# Antibody changes against the BRCT domain of Limosilactobacillus reuteri DNA ligase

Target: NPDSEWNGRRVVLTGKLTEMTRGEAKSWLENHGAKVTESVSKKTDIVIAGADAGSKLTKAQNLGIDVWNEQQFSQAMKEEQ

Starting antibody Fv, numbered sequentially along each chain: VH: QVQLQQPGTDLVKPGASVKLSCKASGYNLTLFIFHWVKQRPGQGLEWIGNISPVLGLINQNEKFKNKATLTVDKSSSTAYMHLSSLTSEDSAVYYCAINRFPTKYWGQGTTLTVSS VL: DIVMTQSQKFMSTSVGDRVSVTCKASQNVDDKVAWYQQKPGQSPKALIYSASNRVSGVPDRFTGSGSGTDFTLTISDVQSEDLTEYFCEQMFDLQRTFGGGTKLEIK

A model of the two together, with the target as the first chain:
């Protein structure tokens, strides 16, 4: 969806999700044009952090990258559709 | 909709201190990073620093290390910036802002006047 | 710090024209550039994020382009309310920096 706010965005998923699997989250993001990557870098647009997110969360903060929890992501998914 | 409330103006004397506030409402904002930005009249925007309530991390422009102290009250979703030893150079509009992907939300700014 | 340069502080234009505001980064900032509009006495309002993505609710006449070091905000069919100031910001580095601003004025 070229009109999606996610189109072209670089997303890192980290930690454990409870409302969906990481595979489901990844598929949704990719279907909306996002690029899901494994590592946090300055190119990362947002980190979606579940439980036990660890060092990726700290790295995101130190680089100034937005972090959402699962509830914020779930809400954004509902608003997109 | 996220909204950031800042007091409109403050007038202080040189040498004093002031504590500026930025109250967030709307979504759960505890994961968002609060940024502070200075704008002097007729000049551009200057980043002061940021603070993460959840991570307890503070990053600050070295220029403001001895001028500004950033804190947050998570229970009220309010960020604070304490400015010390005020001079006329500190007269400016001070904005708070948060990044809510994909965009940035700005408070209305507090106009600080330091008058001798 | 990464320096963001808006080489023109003032630009003259007319309602209905097409105008381009430029912003140059002192080093590669990928696509991590945002554009803001600021009217007198008001806080900045986001127009463009990630160099080319329009913020929801921003009119189609605003477009952003560029990557790396050279960035452009283009306003097609300029309206009277667009005759105000525009800033770029890089968000590639933790130390955020802003361009000096470009004021659009009536010709």
């Amino acid at each position: 969806n070229p009109d999606s706010e996610w189109n072209g965005r670089r997303v890192v998923l980290t930690g454990k999700l409870t409302e969906m699997t990481r595979g489901e989250a990844k598929s949704w993001l990719e279907n909306h044009g996002a690029k899901v990557t494994e590592s946090v870098s300055k190119k990362t647009d947002i980190v979606i952090a579940g439980a036990d997110a660890g060092s990726k969360l700290t790295k995101a903060q130190n680089l100034g990258i937005d972090v959402w929890n699962e509830q914020q992501f779930s809400q954004a998914m509902k608003e997109e559709q | 909709q996220v909204q950031l409330q800042q007091p409109g103006t403050d007038l202080v004397k040189p040498g004093a201190s002031v504590k500026l506030s930025c109250k967030a409402s709307g979504y759960n904002l505890t994961l968002f990073i609060f940024h502070w930005v200075k704008q002097r009249p007729g000049q551009g925007l200057e980043w002061i620093g940021n603070i993460s309530p959840v991570l307890g991390l503070i990053n600050q422009n070295e220029k403001f290390k001895n001028k500004a102290t950033l804190t947050v009250d998570k229970s009220s979703s309010t960020a604070y910036m304490h400015l010390s030893s005020l001079t006329s150079e500190d007269s400016a509009v001070y904005y708070c802002a948060i990044n809510r992907f994909p965009t940035k939300y700005w408070g209305q700014g507090t106009t600080l006047t330091v008058s001798s | 710090d990464i320096v963001m340069t808006q080489s023109q502080k003032f630009m003259s234009t007319s309602v209905g024209d097409r105008v381009s505001v430029t912003c140059k980064a002192s080093q590669n900032v990928d696509d991590k550039v945002a554009w803001y509009q600021q009217k007198p006495g008001q806080s900045p309002k986001a127009l463009i994020y990630s160099a080319s993505n329009r913020v929801s609710g921003v009119p189609d006449r605003f477009t952003g382009s560029g990557s790396g070091t050279d960035f452009t905000l283009t306003i097609s069919d300029v309206q009277s309310e667009d005759l105000t100031e525009y800033f770029c910001e890089q968000m590639f580095d933790l130390q955020r920096t802003f361009g000096g601003g470009t004021k659009l004025e009536i010709k």

All structures and binding outcomes were computed, and none was checked by experiment.

## Light-chain Y49→R and S50→G

With light-chain Y49→R and S50→G, predicted binding was essentially unchanged. Framework R49 kept the tyrosine's hydrogen bond to the target's E5 backbone and added packing there, but brought positive charge near target R9. In CDR-L2, glycine gave up serine's hydrogen bond to R9. Gains and losses may have cancelled, and the starting design remained the baseline.

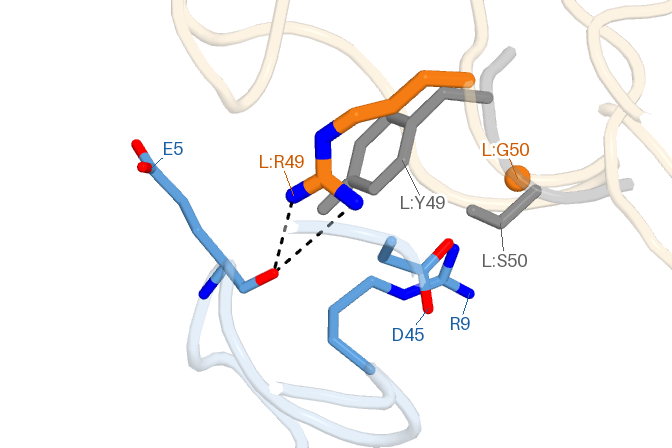
Light-chain Y49→R and S50→G near target E5, R9 and D45, with old side chains gray, new ones orange and target residues blue. The close-ups each come from a single predicted structure, whose polar contacts are dashed; only those that persist from model to model count as bonds in the text.

## Heavy-chain F32→I and light-chain N53→R

Heavy-chain F32→I with light-chain N53→R ranked higher. In CDR-L2, the long arginine packed against target R9, despite their like charges, and hydrogen-bonded to the N7 backbone; asparagine had only grazed these residues. In CDR-H1, isoleucine lost phenylalanine's packing on target W68 and Q72. Neither change was tested alone, and both entered the baseline.

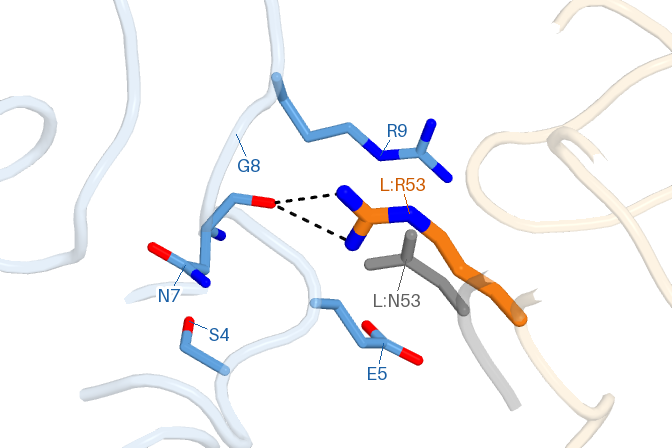
Light-chain N53→R beside target E5, N7 and R9.

## Heavy-chain L55→I and P102→Y

Predicted affinity was much lower with heavy-chain L55→I and P102→Y. In CDR-H2, isoleucine still touched target Q61 but lost target L57, perhaps because it branches closer to the backbone. In CDR-H3, tyrosine made no lasting contact, whereas proline had packed on target E5. Both changes were discarded.

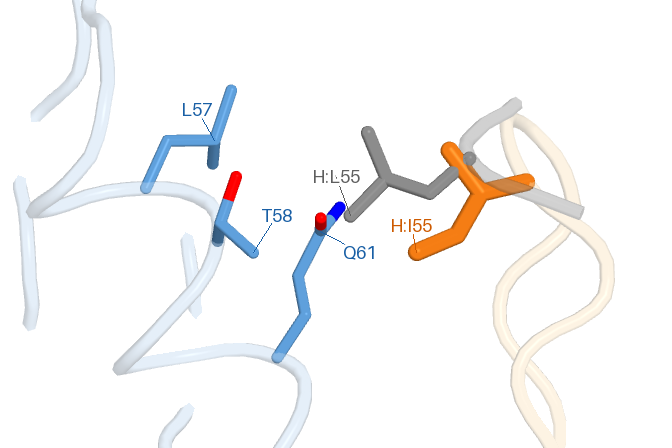
Heavy-chain L55→I beside target L57, T58 and Q61.

## Heavy-chain L31→Q and light-chain Y49→F

Heavy-chain L31→Q and light-chain Y49→F weakened predicted binding. CDR-H1 leucine had packed on target V67 and N69; glutamine retained only V67, and its polar amide probably suited that nonpolar neighbor less well. Light-chain Y49 had rested against target R9, but phenylalanine, lacking the hydroxyl, made no persistent contact. The baseline stood.

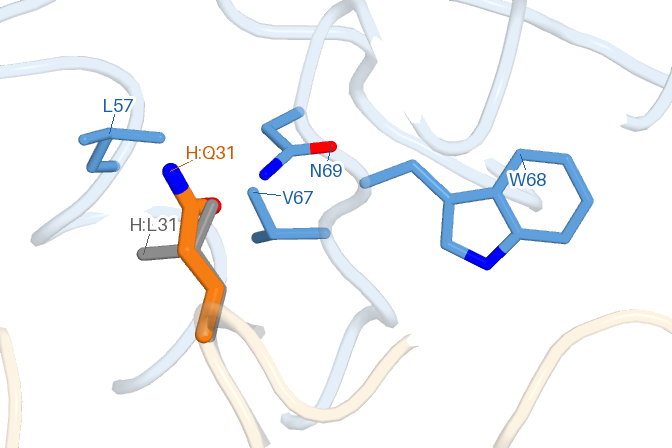
Heavy-chain L31→Q near target V67, W68 and N69.

## Heavy-chain N50→P and light-chain D30→R

The candidate carrying heavy-chain N50→P and light-chain D30→R ranked far lower and was dropped. It could not be placed reliably on the target, so its contacts were unknown. In the baseline, N50 hydrogen-bonded to the target's Q61 backbone and D30 packed on target K43. Proline might have distorted CDR-H2, or arginine in CDR-L1 might have repelled the lysine.

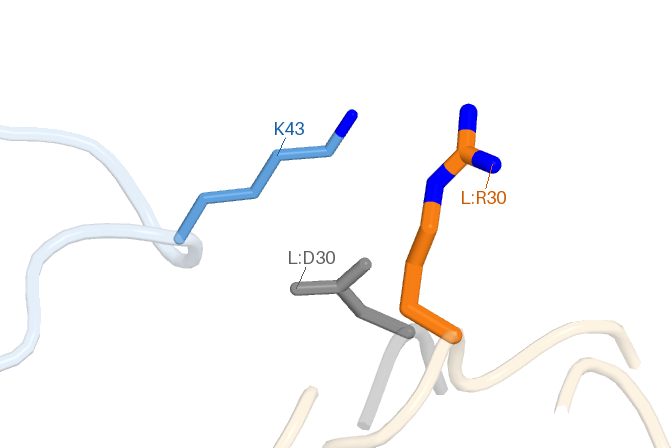
Light-chain D30→R near target K43, with the candidate overlaid on the baseline's pose.

## Heavy-chain T30→Y and R100→K

Heavy-chain T30→Y and R100→K lowered predicted affinity. In CDR-H1, tyrosine gained packing on target N69, and its backbone hydrogen-bonded to Q72. In CDR-H3, lysine, like arginine, only brushed the target. Meanwhile, heavy-chain N50 and N59 lost hydrogen bonds to target Q61 and N62, possibly outweighing the local gain. Neither change was kept.

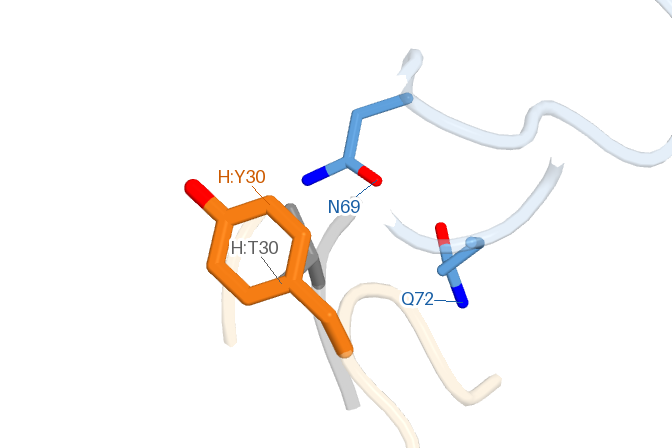
Heavy-chain T30→Y beside target N69 and Q72.

## Heavy-chain P102→H and light-chain K32→Q

Predicted binding was far weaker with heavy-chain P102→H and light-chain K32→Q, and the baseline was retained. The modelled placement was too uncertain to interpret. Previously, P102 had packed on target E5, while K32 in CDR-L1 formed a salt bridge with target D45 and a hydrogen bond to the K43 backbone. Neutral glutamine cannot form that bridge, although histidine may also have contributed to the decline.

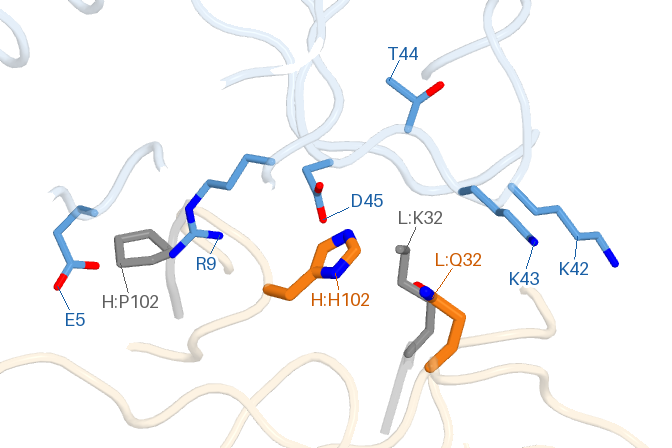
Light-chain K32→Q and heavy-chain P102→H near target E5, K43 and D45.

## Heavy-chain S52→G and light-chain L94→F

Combining heavy-chain S52→G with light-chain L94→F gave a much lower ranking. In CDR-H2, both serine and glycine hardly touched target Q61. In CDR-L3, phenylalanine kept leucine's packing on target L63 but lost N62, and light-chain D30 lost its packing on target K43. The ring may have been too bulky, or glycine may have loosened its loop. The pair was set aside.

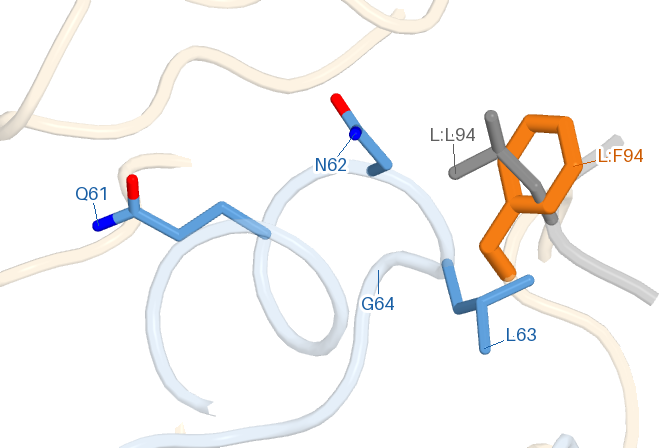
Light-chain L94→F beside target N62 and L63.

## Heavy-chain L57→M and light-chain F92→I

Heavy-chain L57→M together with light-chain F92→I reduced predicted affinity. In CDR-H2, methionine reproduced leucine's contacts with target T58 and Q61. In CDR-L3, isoleucine largely lost phenylalanine's packing on target K42, suggesting that a flat ring better suited the lysine's hydrocarbon stem. The baseline stayed, although light-chain D30 had gained a salt bridge to target K43.

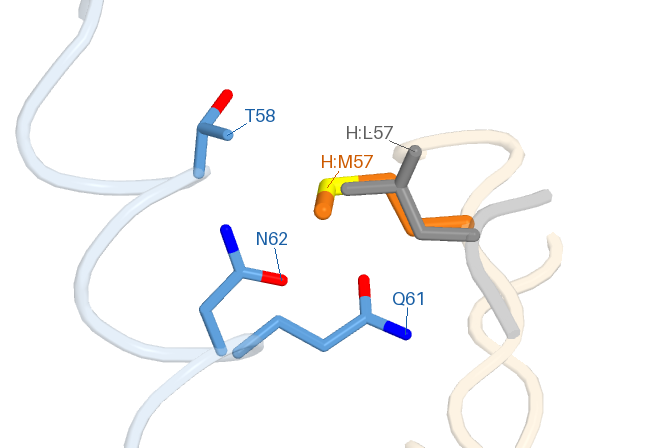
Heavy-chain L57→M beside target T58, Q61 and N62.

## Heavy-chain L31→F and light-chain L94→V

Predicted binding was stronger with heavy-chain L31→F and light-chain L94→V. Phenylalanine kept leucine's contacts with target V67 and N69 and extended to A49, L57 and W68. This largely hydrophobic patch plausibly rewarded a broad ring, consistent with the earlier decline with glutamine. The smaller valine kept target L63 but lost N62. Their separate contributions were unresolved, and both were carried forward.

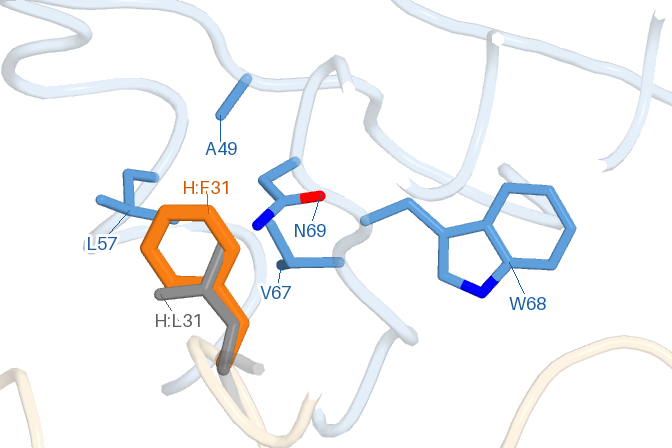
Heavy-chain L31→F among target A49, L57, V67, W68 and N69.

## Heavy-chain N28→S and T30→P

Heavy-chain N28→S and T30→P left the ranking about level. In CDR-H1, the shorter serine lost asparagine's hydrogen bonds to target N69 and Q71. Proline exchanged threonine's hydrogen bond to N69 for packing on N69 and Q72. Packing apparently could substitute for polar contacts here, but the baseline was unchanged.

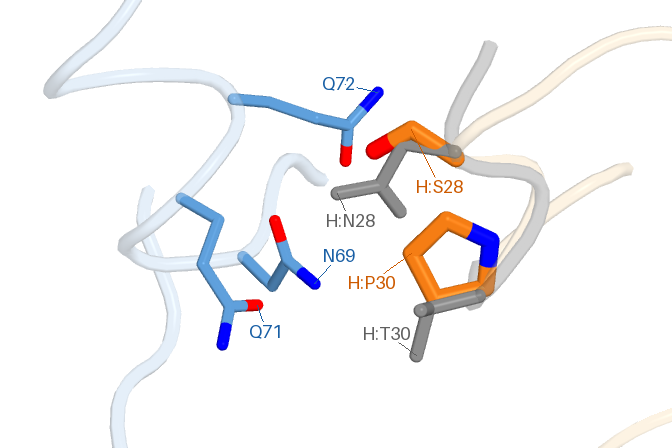
Heavy-chain N28→S and T30→P near target N69, Q71 and Q72.

## Heavy-chain L57→Y and R100→Y

Predicted affinity held roughly steady with heavy-chain L57→Y and R100→Y. Y57 packed along target T58, Q61 and N62, which leucine only skimmed in this baseline, while position 100 remained peripheral. However, heavy-chain I33 lost target Q61 and heavy-chain L55 lost target L57, so packing seemed merely redistributed. Neither tyrosine was adopted.

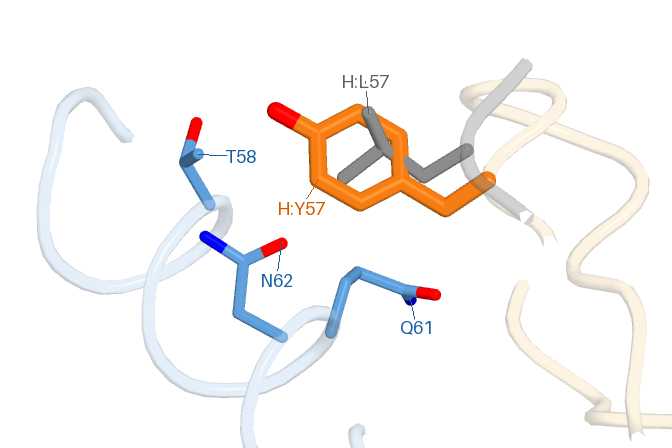
Heavy-chain L57→Y beside target T58, Q61 and N62.

## Heavy-chain I33→L and F101→Y

The candidate with heavy-chain I33→L and F101→Y ranked higher and became the baseline. In CDR-H1, leucine kept target Q61 and added G64. In CDR-H3, tyrosine retained packing on target R9, I46 and D66, trading that on W6 and W68 for D45. Its backbone kept a hydrogen bond to D66 and gained one to W68. A hydroxyl-bearing ring may suit this mixed charged and nonpolar site, though leucine could share the credit.

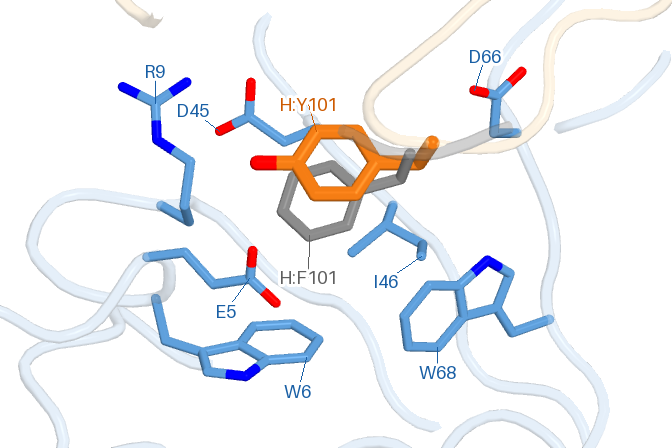
Heavy-chain F101→Y among target R9, D45, I46, D66 and W68.

## Heavy-chain T30→E and P102→L

Heavy-chain T30→E and P102→L made little difference to predicted binding. Glutamate preserved threonine's hydrogen bond to target N69. Leucine, replacing a proline that no longer made steady contact, packed on target I46 and D66, but heavy-chain Y101 lost that same packing. The neighbors appeared to compete for one surface, and the baseline was kept.

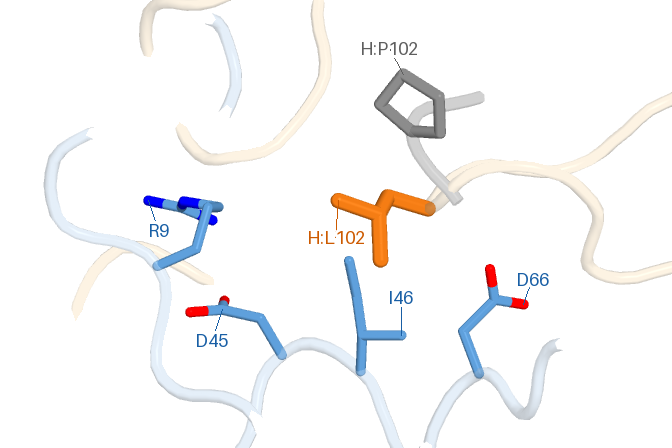
Heavy-chain P102→L near target I46 and D66.

## Heavy-chain T103→V and light-chain D31→S

With heavy-chain T103→V and light-chain D31→S, predicted affinity fell sharply. Neither residue at CDR-H3 position 103 engaged the target consistently. In CDR-L1, serine lost aspartate's salt bridge to target R9, and light-chain K32 lost its bonds to target D45 and the K43 backbone. Disruption of this charge network was the likelier cause, though an indirect effect of valine remained possible. Both changes were rejected.

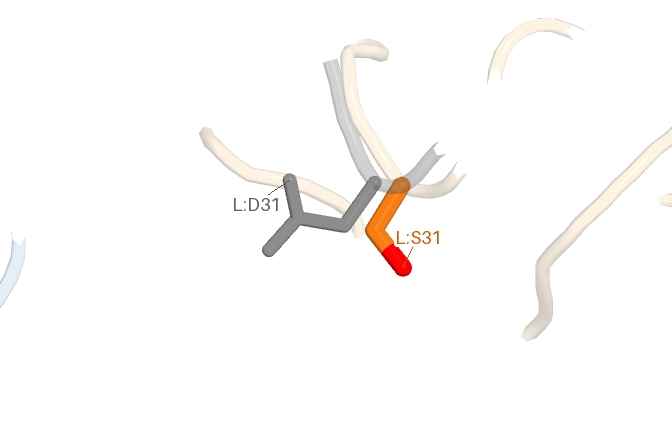
Light-chain D31→S, with the baseline overlaid on the new pose and no target residue close enough to draw.

## The final design and the target's preferences

The best design combined heavy-chain L31→F, F32→I, I33→L and F101→Y with light-chain N53→R and L94→V. It ranked far above the start, with a confidently modelled interface.

Final sequence: VH: QVQLQQPGTDLVKPGASVKLSCKASGYNLTFILFHWVKQRPGQGLEWIGNISPVLGLINQNEKFKNKATLTVDKSSSTAYMHLSSLTSEDSAVYYCAINRYPTKYWGQGTTLTVSS VL: DIVMTQSQKFMSTSVGDRVSVTCKASQNVDDKVAWYQQKPGQSPKALIYSASRRVSGVPDRFTGSGSGTDFTLTISDVQSEDLTEYFCEQMFDVQRTFGGGTKLEIK

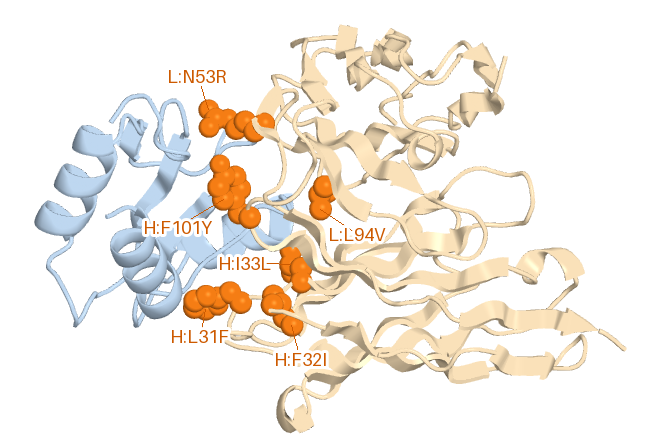
The final complex, with the target pale blue, the antibody pale orange and changed side chains as orange spheres.

Because changes came in pairs, individual preferences remain inferences. On the heavy chain, the predictions favor phenylalanine at 31 against the hydrophobic patch around target V67, tyrosine at 101 between target R9 and I46, and leucines at 33 and 55 beside target Q61.

On the light chain, they favor complementary charges: D31 with target R9, K32 with target D45, and D93 with target K42. They also favor arginine at 53 reaching the target's backbone, a ring at 92 against target K42, and a compact aliphatic residue at 94 against target L63.

The predictions argue against neutralizing light-chain 31 or 32, making heavy-chain 31 polar, or placing aromatics at heavy-chain 102 or light-chain 94. Proline at heavy-chain 50 combined with arginine at light-chain 30 is also disfavored, and extra packing promises little when it displaces a neighbor's.